How do you grip a surface where greasy rings sit right beside polar amides? This site on a phage tail collar domain-containing protein from Rhodospirillales mixes tyrosines, phenylalanine and leucine with glutamines and exposed backbone. A binder has to cover the nonpolar parts without leaving the polar groups short of hydrogen-bond partners.

The target sequence: MNRKKTRISLAAATLALGTGVSMFSAPAYACGEDTYLGSICAVAAKYCPSGFLPAQGQLLSTSQNQALYYLLGNTYGGDGQTTFALPDLRGRTVTGVGSGPGLTPVPLGQRRGQEGVTLTPAQVPTANGPLSSGNQAATQTVPTLPPQLGLTYCISTGGLFPPQP

The starting design, a 79-residue minibinder: GESELERILNRTFPGKGPDENLSDKELDVFLDRLAREAKNKKAAKMLIHTIRVLMKRGAPLSISSIKELIEVVERTANQ

Predicted complex (target, then binder):
């Protein structure tokens, strides 16, 4: 009788128990039914799943969406009485809110950045040097956009009420 | 089934239409009853706080809209 088989049997039983316990946790879905109200997720489809709306700046009734209005207020628009707006993420990159060390503060809901910048004639290089600043000055618009891929951003309208810390 | 918080709501406003806006005075009566009578203290505190914030913003509140708040609050409180 070999006690060495105990290690192999324990390893096999441990793997079965470990894999069973770990694999029984429900996977988290980005746009799942149990997300917090006001959570934002991206999907590759043209439409949002049930319980979500596309984040496109649309106005909602405060009386028909009171929990969501409690969370958002009129941060993204609306009159703050009978209507409020969802965030509009069309063509926008998301960034973190707050005051990071050495960075410009970002309030919640702030929009910033430009899709292009217009150069002055003196800023436009040519084979004969920068353009003159006269009335014939050609303005140049330089794009600022990196390569991008559009997905549909969705916001939860039917999720759980997030606890306030 | 009708939850405890919905029962308190309906008993507070027996003659009100479901979409009729409630005054601040009427809402204060309901919030006081929640604080005194609700057994689910977590859900009641969440609902009271939410309604007070909405009242401060001037949002119209009705029986039907408060029932929707109750559903979200109770679902969360029972997690």
């Amino acid at each position: 009788m070999n006690r060495k088989k105990t290690r192999i049997s324990l390893a096999a039983a441990t793997l079965a128990l470990g894999t069973g316990v770990s694999m029984f946790s429900a996977p988290a879905y980005a746009c799942g039914e149990d997300t917090y109200l006001g959570s934002i997720c991206a999907v590759a489809a043209k439409y949002c799943p049930s319980g979500f709306l596309p984040a496109q700046g649309q106005l909602l009734s405060t009386s028909q969406n009171q929990a969501l209005y409690y969370l958002l207020g009129n941060t993204y628009g609306g009159d703050g009485q009978t209507t409020f707006a969802l965030p509009d993420l069309r063509g926008r990159t998301v960034t973190g809110v707050g005051s990071g060390p050495g960075l410009t503060p970002v309030p919640l809901g702030q929009r910033r950045g430009q899709e292009g910048v217009t150069l002055t004639p003196a800023q436009v290089p040519t084979a004969n040097g920068p353009l003159s600043s006269g009335n014939q000055a050609a303005t140049q618009t330089v794009p600022t956009l990196p390569p991008q891929l559009g997905l549909t951003y969705c916001i939860s309208t039917g999720g759980l009420f997030p606890p306030q810390p | 089934g009708e939850s405890e918080l919905e029962r308190i709501l309906n008993r507070t406003f027996p003659g009100k239409g479901p979409d009729e806006n409630l005054s601040d005075k009427e809402l204060d009566v309901f919030l006081d009853r929640l604080a005194r009578e609700a057994k689910n203290k977590k859900a009641a505190k969440m609902l009271i706080h939410t309604i007070r914030v909405l009242m401060k913003r001037g949002a119209p509140l009705s029986i039907s809209s408060i029932k929707e708040l109750i559903e979200v609050v109770e679902r969360t409180a029972n997690q």

At the outset, the binder's third helix lies against target Tyr69, Tyr70 and Phe161, while its fourth reaches from target Gln66 to the loop around Leu160. A script chooses the swaps, making each candidate from the best design so far. All structures and binding effects here are computed predictions, and none has been measured.

The first candidate is p.Thr50Ile, in the binder's third helix, where threonine rests against target Tyr70 and Phe161. How does it bind compared with the start?

Result: It is predicted to bind more tightly, and the swap stays. Isoleucine touches the same rings, and binder Ser65 picks up a contact with target Ser63. Trading a hydroxyl for hydrocarbon probably suits these aromatic neighbours.

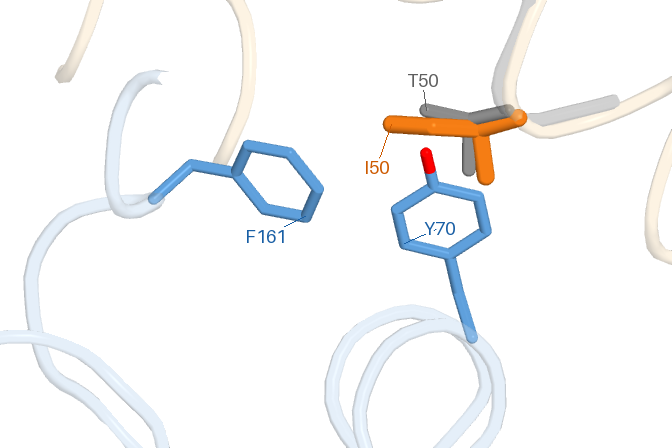
The p.Thr50Ile swap, with the old side chain in gray, the new one in orange, and target Tyr70 and Phe161 in blue. Throughout, dashed lines are the polar contacts of just the one model drawn; some don't hold up in repeat predictions, and the text doesn't count them.

Next, p.Gly58Leu comes with p.Ile66Val. In the binder, loop residue Gly58 grazes target Gln81, and Ile66 of the fourth helix grazes target Gln66. Which way does binding move?

Result: Sharply downward in the prediction, so both are dropped. No reliable bound arrangement emerges, leaving no contacts to interpret. The loop may need a backbone shape that glycine allows, but either swap could be responsible.

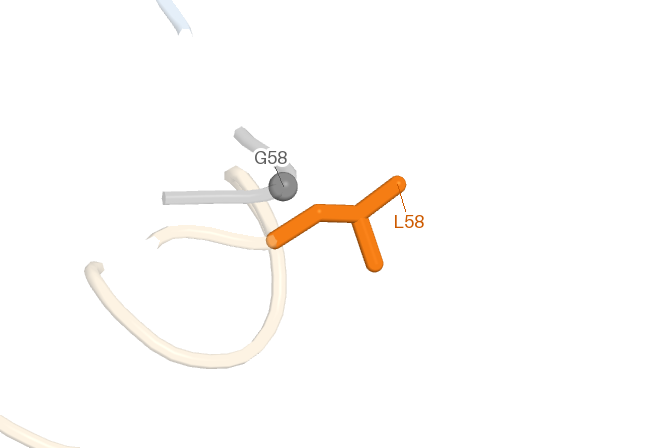
The p.Gly58Leu swap, with no target residue near enough to draw.

Binder Val53, in the third helix, leans on target Tyr70. Is p.Val53Tyr a gain or a loss?

Result: Seemingly a loss in predicted binding, and valine stays. The binder cannot be placed on the target with confidence, so the reason is uncertain. Perhaps this version of the interface struggles to accommodate the larger ring.

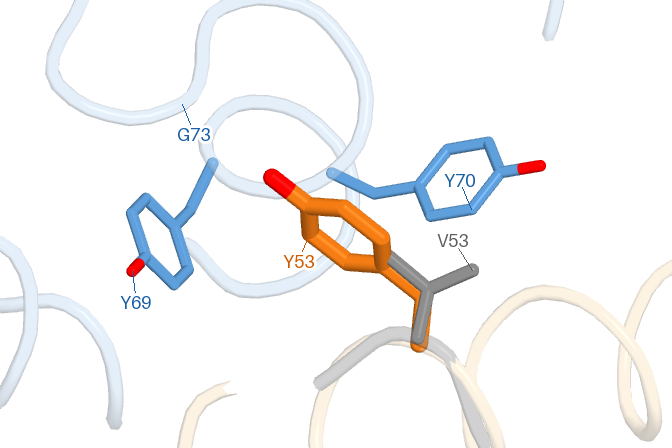
The p.Val53Tyr swap beside target Tyr69, Tyr70 and Gly73.

This candidate combines p.Lys25Ala and p.Leu61Thr. Binder Lys25, in the second helix, has no consistent target contact, while loop residue Leu61 lies against target Gln66. How does it compare with the best design so far?

Result: Modelled binding is tighter, and both swaps carry forward. Thr61 hydrogen-bonds to target Gln66 and Ala25 stays out of the interface, though binder Leu54 loses touch with target Tyr70. A polar partner for the glutamine is a plausible explanation, but the pairing leaves the credit unassigned.

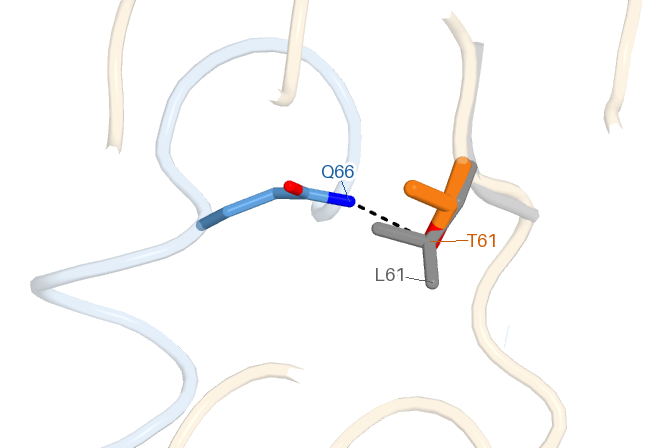
The p.Leu61Thr swap next to target Gln66.

Arg57, in the binder's third helix, hydrogen-bonds to the backbone of target Tyr69 and Tyr70 and rests against Tyr69. In which direction does p.Arg57Asn take binding?

Result: Downward: predicted binding deteriorates, and arginine stays. Asparagine makes a hydrogen bond to target Tyr69 but none to Tyr70. It is probably too short to reproduce the arginine's hold on that backbone.

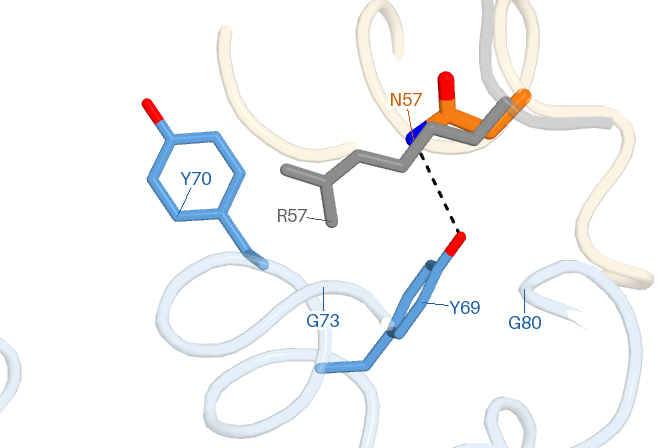
The p.Arg57Asn swap among target Tyr69, Tyr70, Gly73 and Gly80.

With p.Val53Glu, an acid replaces the third-helix valine that touches target Tyr70. Would you call it a gain or a loss?

Result: Seemingly neither; the prediction is a wash, and valine is retained. Glutamate still meets target Tyr70, which binder Arg57 now also leans on. The glutamate's methylene groups may stand in for valine without adding much.

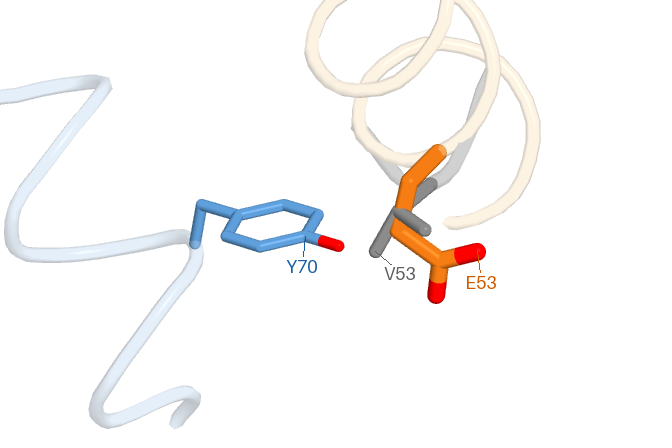
The p.Val53Glu swap alongside target Tyr70.

Binder His49, also in the third helix, both sits against target Tyr70 and hydrogen-bonds to it. How does the p.His49Lys candidate bind by comparison?

Result: More tightly, according to the prediction, so lysine is adopted. Its hydrogen bond goes to target Gln164 instead. The long, flexible side chain may be better at presenting a donor to that loop glutamine.

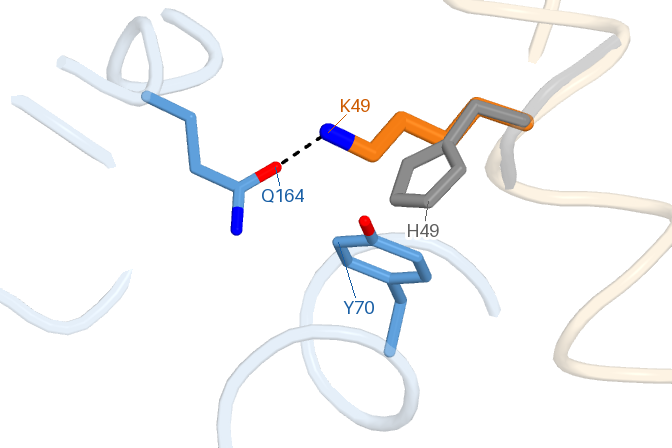
The p.His49Lys swap with target Tyr70 and Gln164.

The swap p.Leu54Ile moves a branch point in a third-helix side chain that contacts target Gln66 and Tyr69. Does binding shift, and which way?

Result: Upward: computed binding improves, and isoleucine stays. It keeps the same partners, while binder Arg57 gains contact with target Tyr70 and a hydrogen bond from its own backbone to target Gln81. Binder Ala59 also meets Gln81. The altered shape may help the adjoining loop settle against the target.

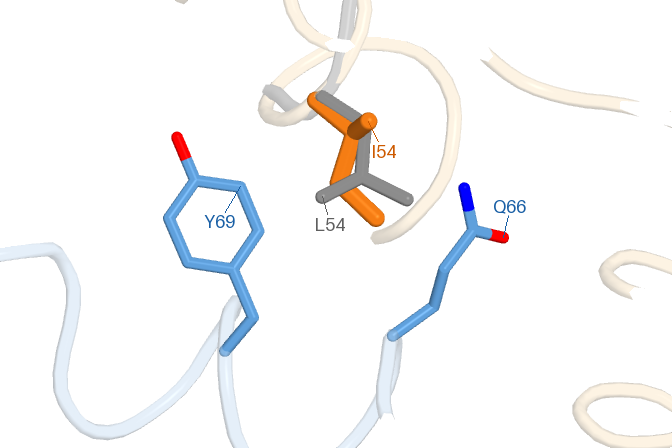
The p.Leu54Ile swap near target Gln66 and Tyr69.

Now p.Ile50Thr and p.Thr61Leu restore two starting residues. Binder Ile50 touches target Tyr70 and Phe161, and binder Thr61 hydrogen-bonds to target Gln66. Is the combination a gain or a loss?

Result: A large predicted loss, and neither is kept. Thr50 retains target Tyr70 but loses Phe161, which binder Met46 now touches, and Leu61 only skims target Gln66. Weakening a nonpolar and a polar anchor together likely explains the drop, though their shares are unknown.

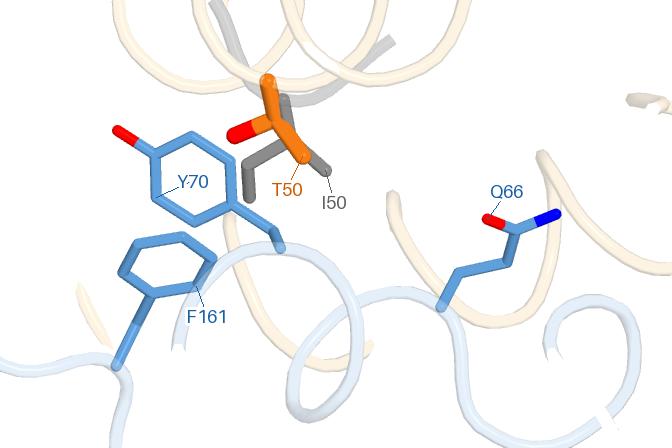
The p.Ile50Thr swap with target Gln66, Tyr70 and Phe161.

Asn21 sits in a binder loop and makes no lasting contact with the target. Which way does p.Asn21Pro move binding?

Result: Neither way to speak of in the prediction, so asparagine remains. Proline finds no regular target partner either, and any stiffening of this loop seems to matter little to the interface.

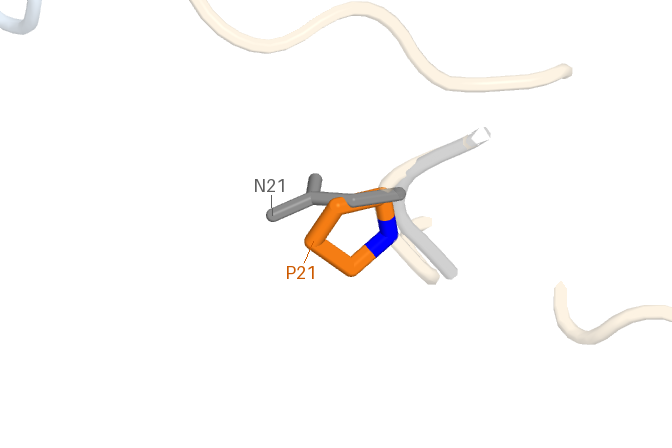
The p.Asn21Pro swap, with no target residue close enough to show.

Another candidate pairs p.Val53Tyr with p.Glu68Gln. Binder Val53 contacts target Tyr70, while Glu68, in the fourth helix, just brushes target Ser63 and Gln64. Gain or loss?

Result: Seemingly a gain in modelled binding, and both carry forward. Tyr53 lies against both target Tyr69 and Tyr70, Gln68 only brushes target Gln64, and binder Met46 gains contact with target Phe161. Binder Arg57 gives up its hydrogen bonds to the tyrosines' backbone and its contact with Tyr70.

Aromatic packing may be taking over from the arginine. Yet tyrosine alone fared worse earlier, so the difference could lie in Gln68 or in the swaps adopted since.

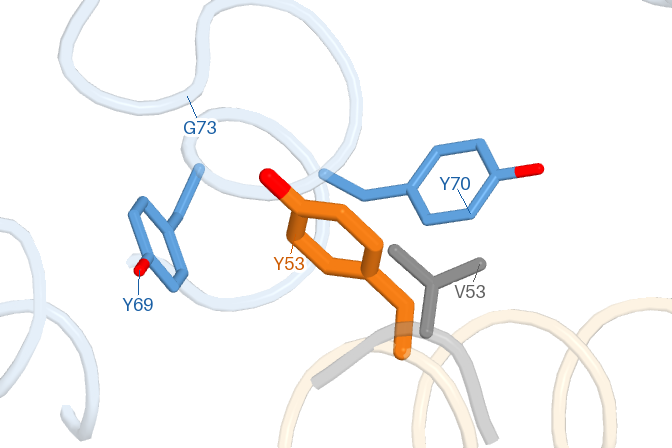
The p.Val53Tyr swap shown with target Tyr69, Tyr70 and Gly73.

Consider p.Tyr53His together with p.Gln79Phe. Binder Tyr53 spans target Tyr69 and Tyr70, and Gln79, at the binder's tail, touches target Leu160. How does this candidate compare with the best design so far?

Result: It is expected to bind more weakly and is set aside. His53 keeps only target Tyr70, while Phe79 reaches target Asp34 as well as Leu160. Binder Arg57 recovers its bonds to the tyrosines' backbone, and binder Ala59 meets target Tyr69. The smaller ring's reduced coverage may be the cost, although the phenylalanine could contribute.

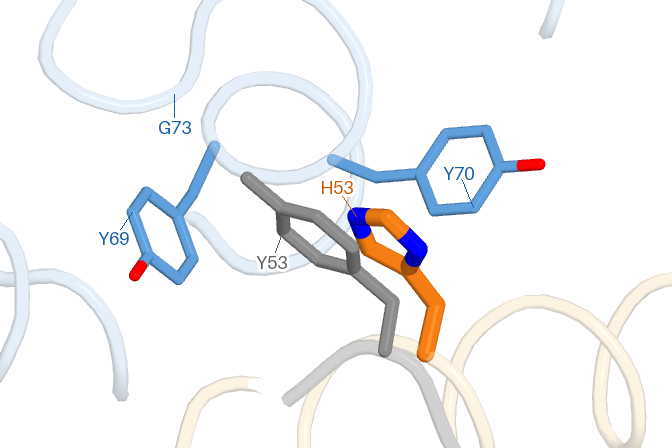
The p.Tyr53His swap beside target Tyr69, Tyr70 and Gly73.

Next come p.Ile54Phe and p.Gln68Leu. Binder Ile54 nestles against target Gln66 and Tyr69, and binder Gln68 scarcely reaches target Gln64. In which direction does binding go?

Result: Downward in the prediction, and both are discarded. Phe54 adds target Thr62 to the existing partners, Leu68 settles against target Gln64, and binder Ile50 gains target Ala67. These added contacts don't explain the decline, though covering polar groups with hydrocarbon can carry a cost.

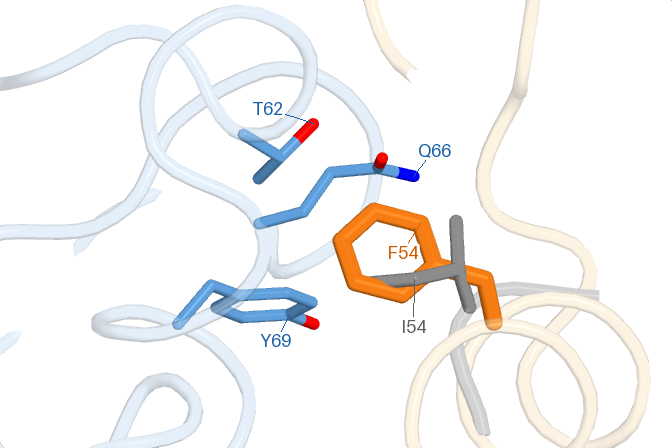
The p.Ile54Phe swap among target Thr62, Gln66 and Tyr69.

In the best design so far, binder Arg57 hydrogen-bonds through its own backbone to target Gln81. Is p.Arg57Asn a gain or a loss in this setting?

Result: Seemingly a wash for predicted binding, so arginine stays. Asn57 only skims target Tyr69, Gly80 and Gln81, while binder Ser65 gains a hydrogen bond to target Gln66. The swap probably costs less than before because arginine is no longer holding the tyrosines' backbone.

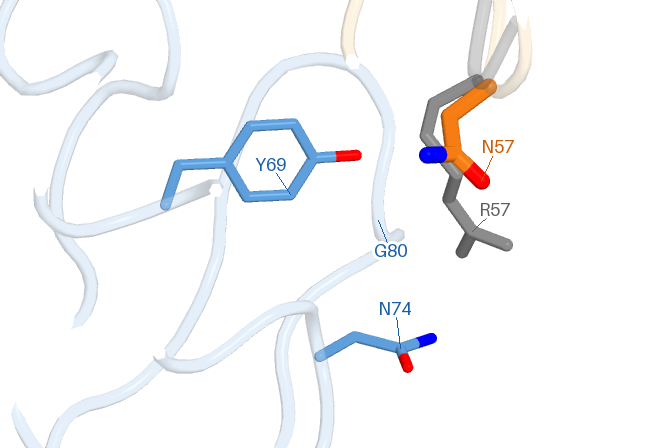
The p.Arg57Asn swap near target Tyr69, Asn74 and Gly80.

With p.Tyr53Lys, a flexible, charged chain replaces the binder ring lying against target Tyr69 and Tyr70. How does this candidate bind by comparison?

Result: More weakly in the model, and tyrosine is retained. Lysine contacts only target Tyr70, and binder Pro60 loses target Thr82. Binder Arg57 regains its bonds to the tyrosines' backbone and its contact with Tyr70, apparently without making up the difference. This suggests that spanning both tyrosines matters in this version of the interface.

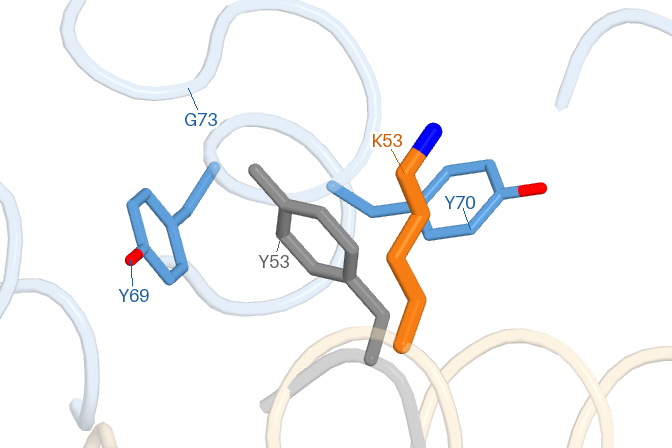
The p.Tyr53Lys swap with target Tyr69, Tyr70 and Gly73.

At the binder's tail, Gln79 rests on target Leu160. Which way does p.Gln79Val take binding?

Result: There is no clear change in the prediction, and glutamine stays. Valine touches the same leucine, suggesting that either side chain can supply this contact.

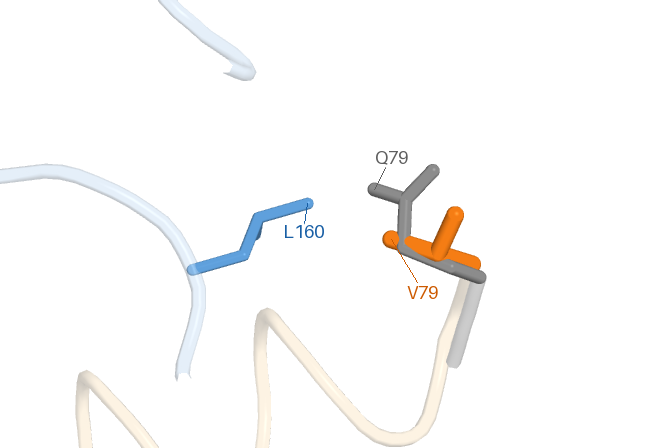
The p.Gln79Val swap next to target Leu160.

The best design overall carries p.Lys25Ala, p.His49Lys, p.Thr50Ile, p.Val53Tyr, p.Leu54Ile, p.Leu61Thr and p.Glu68Gln. It is predicted to bind far better than the start, with a confidently modelled interface.

Its sequence: GESELERILNRTFPGKGPDENLSDAELDVFLDRLAREAKNKKAAKMLIKIIRYIMKRGAPTSISSIKQLIEVVERTANQ

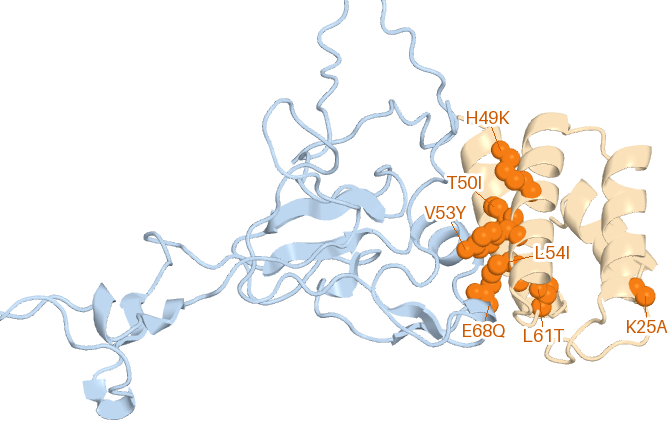
The whole final complex, with the target in pale blue, the binder in pale orange, and side chains that differ from the start as orange spheres.

So what does this target want? The predictions favor a fitted nonpolar surface over its aromatic rings: isoleucine at binder position 50 against target Tyr70 and Phe161, and isoleucine at 54 against target Gln66 and Tyr69. Tyrosine at binder position 53 spans both target tyrosines, but is favored only in the company of the other adopted swaps.

Around that core, the predictions favor hydrogen-bond partners for the glutamines: binder Lys49 for target Gln164 and, with less certain credit, binder Thr61 for target Gln66. Binder Arg75 and Thr76 bond to the backbone of the target loop from Gly158 to Phe161, and binder Met46 and Leu69 add packing, though no candidate tests these four.

The predictions argue against threonine at binder position 50, lysine in place of Tyr53, and shortening Arg57 while it holds the target's backbone. They also disfavor p.Gly58Leu with p.Ile66Val, and p.Ile54Phe with p.Gln68Leu, a pair that touches more of the target yet fares worse. Matching shape and polarity appears to count for more here than adding contact.